# Nanobody edits against a Heliorestis winged helix-turn-helix transcriptional regulator

Target sequence: MIETKQQEDLSFWVELFKVLSDKSRLTILALLMNKPLCVCEIVNYLGMTQPAVSQHLRRLKAVDLVKERKEGQWVVYRAHQEKIACLQQAYGRLFQFGAKEIEKVEMLRPLSTE

Starting nanobody, numbered sequentially: QVQLVESGGGLVQSGDSLRLSCTASGRISDLSLVGWYRQAPGKRRELVADILSGDGTNYADSVKGRFTISRDNTKDTVYLQMNSLKPEDTAVYYCNARVFSLELEYWGKGTQVTVSS

All structures and outcomes here were computed by structure prediction, and no binding was measured.

## 1. Position 56

The first mutant changed G to F at position 56, in the binder's CDR2, where glycine had grazed target R69. The edit was a predicted downgrade to binding. The model could not place the mutant reliably, perhaps because a large ring did not fit where there had been no side chain.

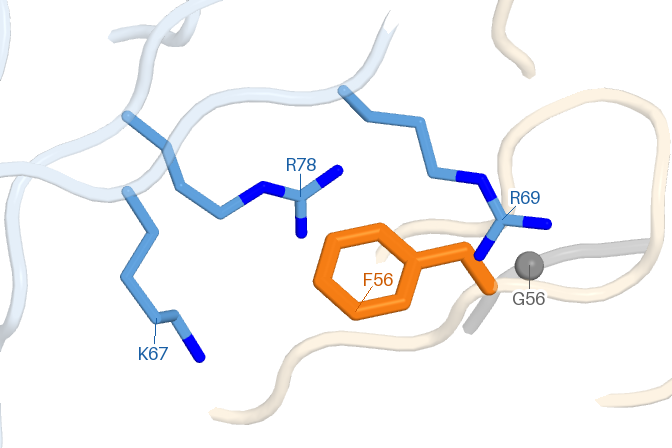
G to F at position 56 near target K67, R69 and R78, with the old residue gray, the new one orange and the target's residues blue. These views use one predicted model apiece and draw its polar contacts as dashes; the text follows the consensus of the predictions, so the two can differ.

## 2. Position 50

This mutant changed D to E at position 50, in CDR2, where aspartate had formed a salt bridge with target R78. Predicted binding was worse than that of the working design. No dependable pose emerged. The charge was preserved, so the extra methylene may have misplaced the carboxylate.

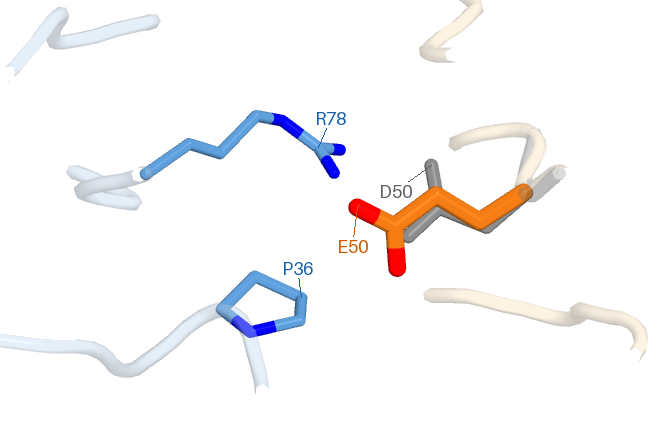
D to E at position 50, overlaid on the earlier pose, with target P36 and R78.

## 3. Position 53

The edit was S to Y at position 53, a CDR2 serine that had hydrogen-bonded to target E71. The computed strength of binding shrank, and the binding mode became uncertain. Tyrosine kept a hydroxyl, but probably held it too far out to replace serine's.

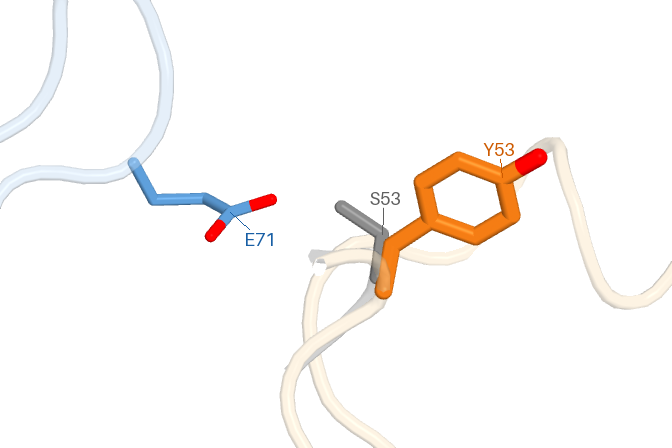
S to Y at position 53, overlaid on the earlier pose, with target E71.

## 4. Positions 52, 98 and 100

This mutant combined L to F at position 52, R to P at position 98 and F to W at position 100. In CDR2, L52 had rested against target R69 and E71. In CDR3, R98 had formed a salt bridge with target E41, hydrogen-bonded to the P36 backbone and lain against the like-charged K35, while F100 had contacted target W74 and V76.

The modelled complex was likely looser than with the working design, and had no reliable geometry. Proline could supply neither of arginine's polar interactions, making it a plausible cause, but the edits were not separated.

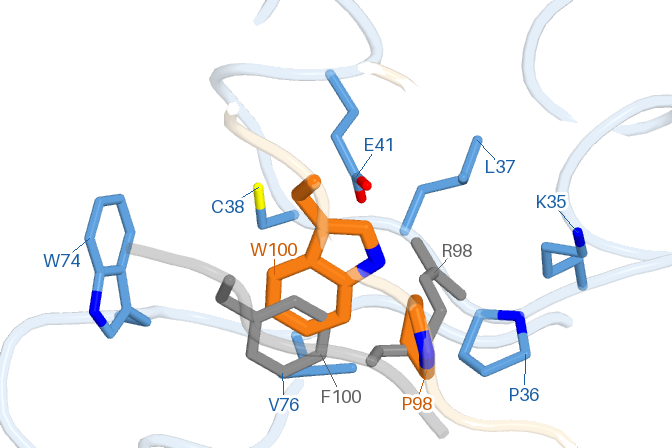
F to W at position 100 and R to P at position 98, overlaid on the earlier pose, with target K35, P36, L37, C38, E41, W74 and V76.

## 5. Positions 50, 53 and 101

The edits were D to W at position 50, S to Y at position 53 and S to Y at position 101. D50 had paired with target R78, S53 had hydrogen-bonded to target E71, and S101, in CDR3, had touched target W74.

Binding was expected to decrease relative to the working design, and the model found no convincing arrangement. Y53 had already been unfavorable alone and W50 removed an acid, so little could be concluded about Y101.

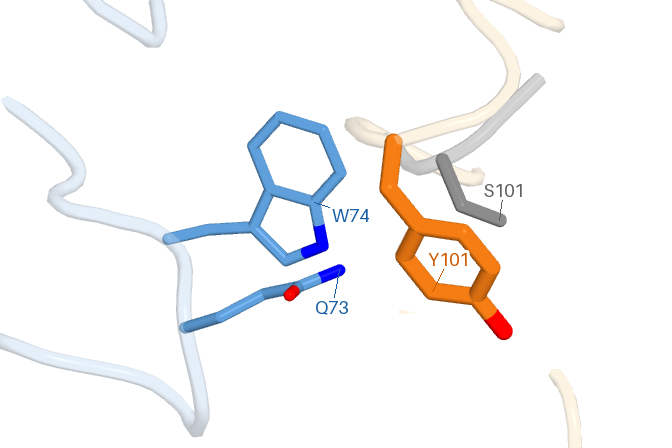
S to Y at position 101, overlaid on the earlier pose, with target Q73 and W74.

## 6. Position 50

This mutant changed D to N at position 50, the salt-bridge partner of target R78. The prediction marked it as a downgrade to binding, with no trustworthy pose. Asparagine kept the size without the charge, whereas glutamate had kept the charge without the size, which suggested that both mattered.

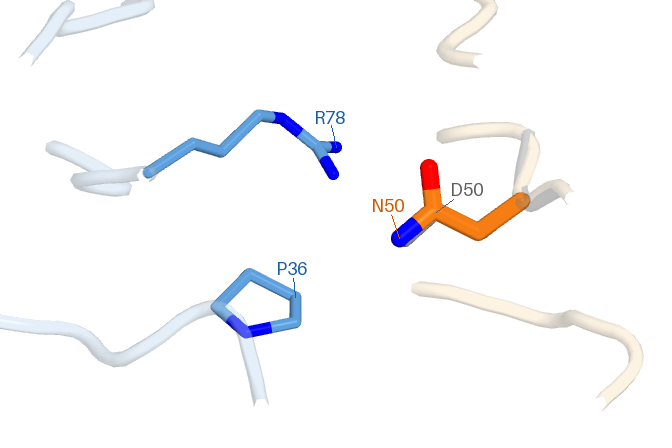
D to N at position 50, overlaid on the earlier pose, with target P36 and R78.

## 7. Position 54

The edit was G to S at position 54, in CDR2, where glycine had made a backbone hydrogen bond to target E71. Predicted binding was better than that of the working design.

S54 kept that bond and added one from its side chain, while the binder's S53 gained a backbone bond to E71. A small hydroxyl probably completed a pocket of donors around the acid. This mutant became the working design.

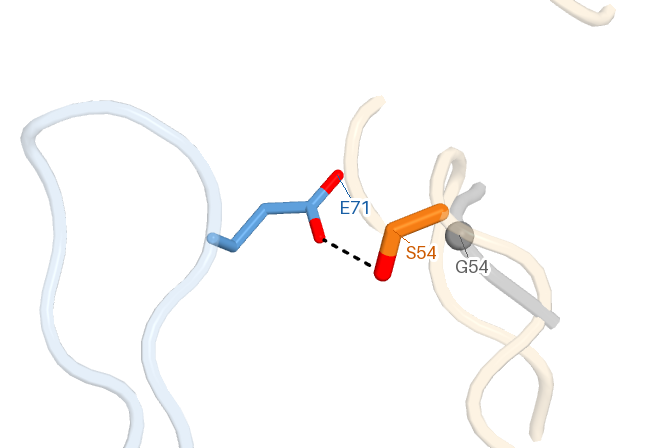
G to S at position 54, with target E71.

## 8. Position 54

This mutant changed S to K at position 54, where serine had bonded to target E71 through both backbone and side chain. The predicted strength of binding fell, and the pose was unresolved. Although lysine's charge complemented E71, its long chain probably could not reproduce serine's close-range bond. S54 stayed.

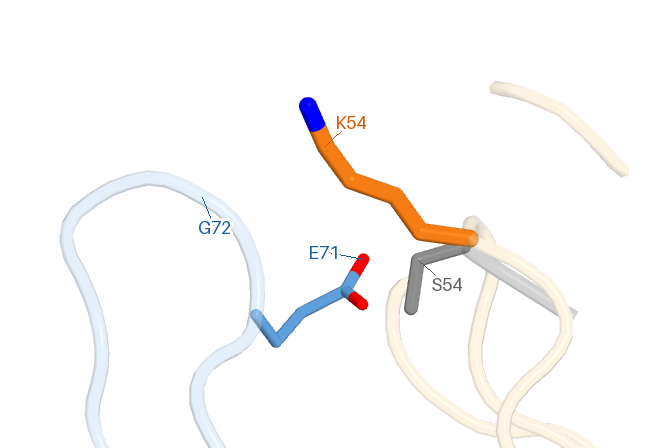
S to K at position 54, with target E71 and G72.

## 9. Position 105

The edit was E to R at position 105, in CDR3, where glutamate had formed a salt bridge with K35 in a target loop. The computed complex was likely far looser than with the working design, and could not be positioned with confidence. Reversing the charge presumably turned attraction into repulsion, at a lysine already close to the binder's R98.

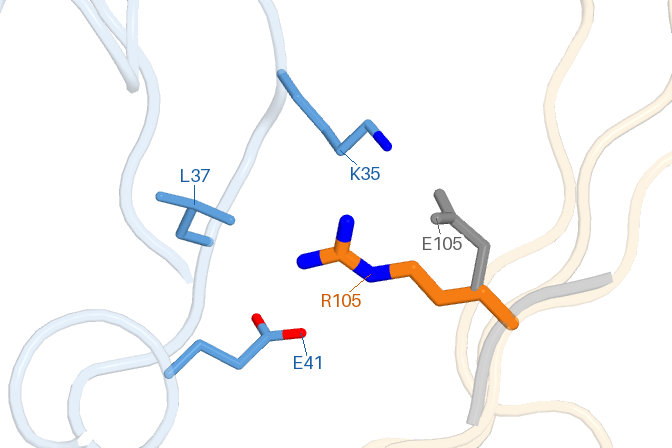
E to R at position 105, overlaid on the earlier pose, with target K35, L37 and E41.

## 10. Position 101

This mutant changed S to K at position 101, where serine had lain against target W74. Binding was expected to increase greatly relative to the working design.

K101 also contacted W74. Elsewhere, the binder's D50 switched its salt bridge from target R78 to R69, N58 gained a hydrogen bond to R78, L47 replaced L33 against target P36, and R98 stopped packing against target K35. Lysine may have covered the indole better or offered a cation–π interaction, though the contacts alone did not explain so large a gain. K101 was carried forward.

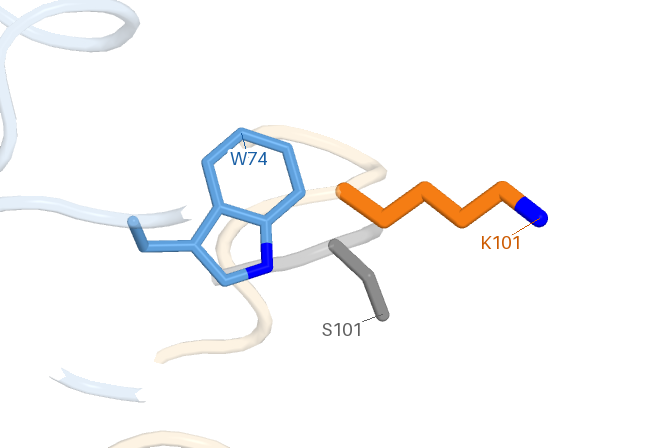
S to K at position 101, with target W74.

## 11. Positions 32, 52 and 103

This mutant combined S to N at position 32, L to F at position 52 and E to Q at position 103. S32, in CDR1, had only brushed target E71, and L52 had rested on target R69 and E71. E103, in CDR3, lay against the target's helical N44.

Together the edits were a predicted upgrade to binding. N32 lightly touched target W74, F52 extended its contacts to target V76, and Q103 added a hydrogen bond to N44. The binder's D50 returned from R69 to R78, L47 left P36, and S53 lost a hydrogen bond to E71. Broader packing or the amide's bond could have helped, but this mutant did not distinguish them. All three edits entered the working design.

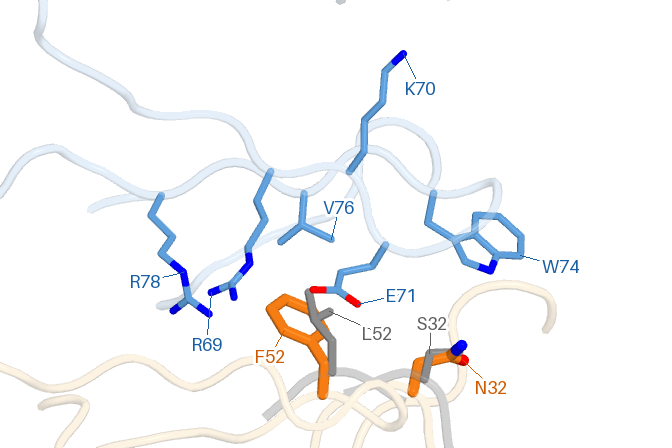
L to F at position 52 and S to N at position 32, with target R69, K70, E71, W74, V76 and R78.

## 12. Positions 57, 98 and 100

The edits were T to K at position 57, R to V at position 98 and F to L at position 100. T57, in CDR2, had made marginal contact with target R69. R98 had bonded to target E41 and the P36 backbone, and F100 by now nestled among target C38, E41, W74 and V76.

Predicted binding was far worse than that of the working design, with no credible pose. Losing arginine's bonds, shrinking the aromatic side chain or adding a positive charge near R69 could each have contributed.

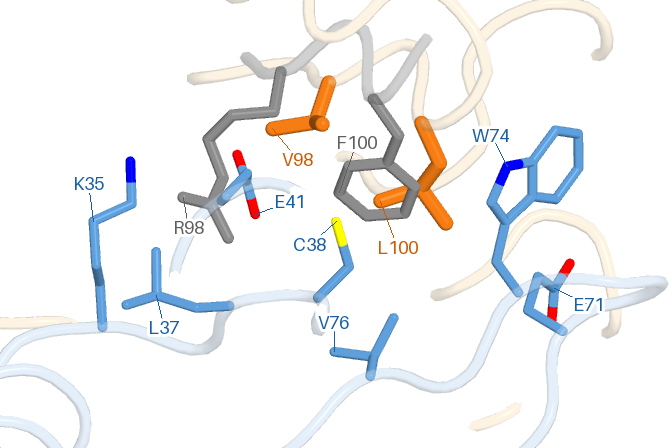
F to L at position 100 and R to V at position 98, with target K35, L37, C38, E41, E71, W74 and V76.

## 13. Position 105

This mutant changed E to W at position 105, the acid paired with target K35. The modelled strength of binding shrank sharply.

W105 settled against target K35 and L37. The binder's Q103 gained contact with target E41 as F100 lost it, and R98 moved away from K35. The new packing apparently could not replace the salt bridge. Taken with the arginine mutant, this pointed to a need for negative charge.

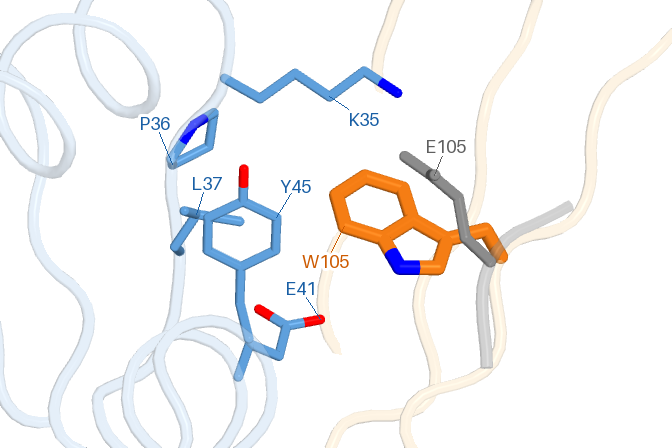
E to W at position 105, with target K35, P36, L37, E41 and Y45.

## 14. Position 52

The edit was F to K at position 52, where the ring had covered target strand residues R69, E71 and V76. The predicted complex was likely much looser than with the working design, and its arrangement was uncertain. Lysine probably gave up hydrophobic packing while bringing a positive charge close to R69.

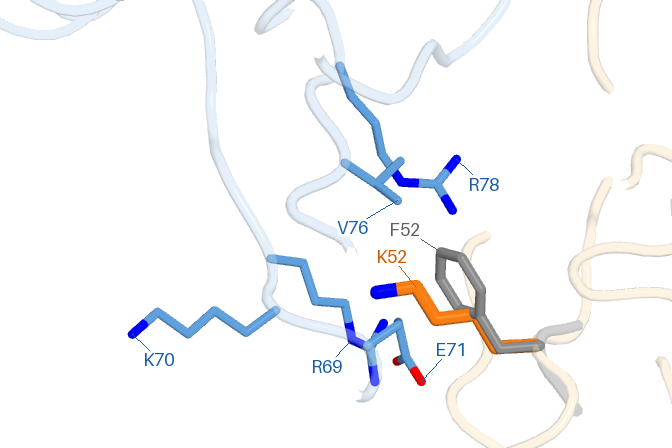
F to K at position 52, overlaid on the earlier pose, with target R69, K70, E71, V76 and R78.

## 15. Position 58

This mutant changed N to Y at position 58, in CDR2, where asparagine had leaned on target R78. Binding was expected to stay about level with the working design. Y58 made the same contact, suggesting room for a ring but little benefit from one. N58 was retained.

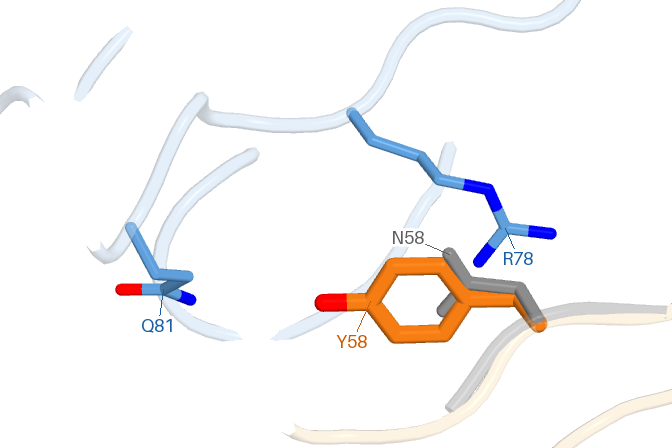
N to Y at position 58, with target R78 and Q81.

## 16. Position 56

The edit was G to S at position 56, where glycine had skimmed target R69 and E71. It was predicted to be roughly neutral for binding.

S56 hydrogen-bonded to both residues, while the binder's F52 lost contact with R69, so the gains and loss may have cancelled. Unlike phenylalanine, a small side chain seemed to fit. The working design kept glycine.

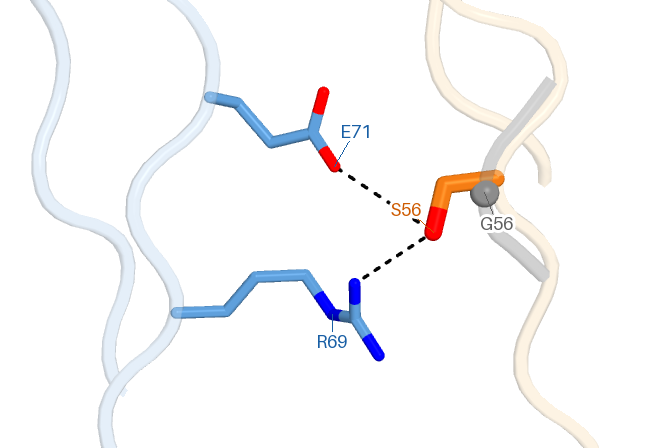
G to S at position 56, with target R69 and E71.

## 17. Position 52

This mutant changed F back to L at position 52, where phenylalanine had contacted target R69, E71 and V76. Computed binding was on par with that of the working design.

L52 kept R69 and E71 but lost V76. The binder's L47 regained target P36, S53 recovered its hydrogen bond to E71, and D50 switched from R78 to R69. Either hydrophobic residue appeared adequate, so the gain in mutant 11 probably owed more to N32, Q103 or both. F52 stayed.

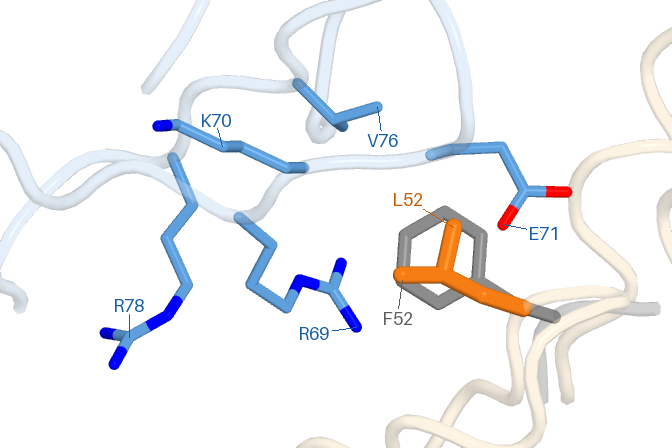
F to L at position 52, with target R69, K70, E71, V76 and R78.

## The resulting design

The best design was mutant 11, which differed from the start by N32, F52, S54, K101 and Q103. It had a confidently modelled interface and far better predicted binding than the starting nanobody.

Final sequence: QVQLVESGGGLVQSGDSLRLSCTASGRISDLNLVGWYRQAPGKRRELVADIFSSDGTNYADSVKGRFTISRDNTKDTVYLQMNSLKPEDTAVYYCNARVFKLQLEYWGKGTQVTVSS

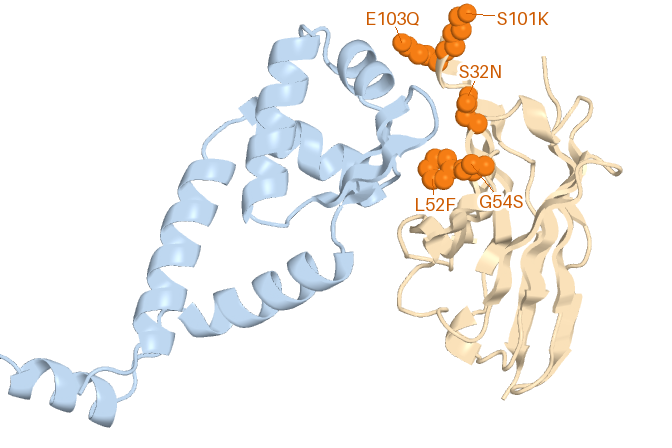
The whole final complex, with the target pale blue, the binder pale orange and side chains that differ from the start as orange spheres.

## What this target wants from a binder

Against the target's strands, the predictions favored aspartate at binder position 50 for R78 or R69, leucine or phenylalanine at 52 over R69 and E71, and serine at 54 to bond with E71. Position 56 accepted glycine or serine, and 58 accepted asparagine or tyrosine.

In CDR3, they favored lysine at 101 against target W74, the largest single gain, and glutamate at 105 opposite target K35. R98 linked target E41 and the P36 backbone, F100 filled the patch around W74 and V76, and Q103 bonded to N44. Those three looked worth keeping, although they were only ever changed alongside other edits.

The predictions disfavored bulky rings at binder positions 53 and 56, lysine at 52 or 54, lengthening or neutralizing D50, and removing the acid at 105. Overall, they favored preserving the salt bridges and matching side-chain length closely to each target partner.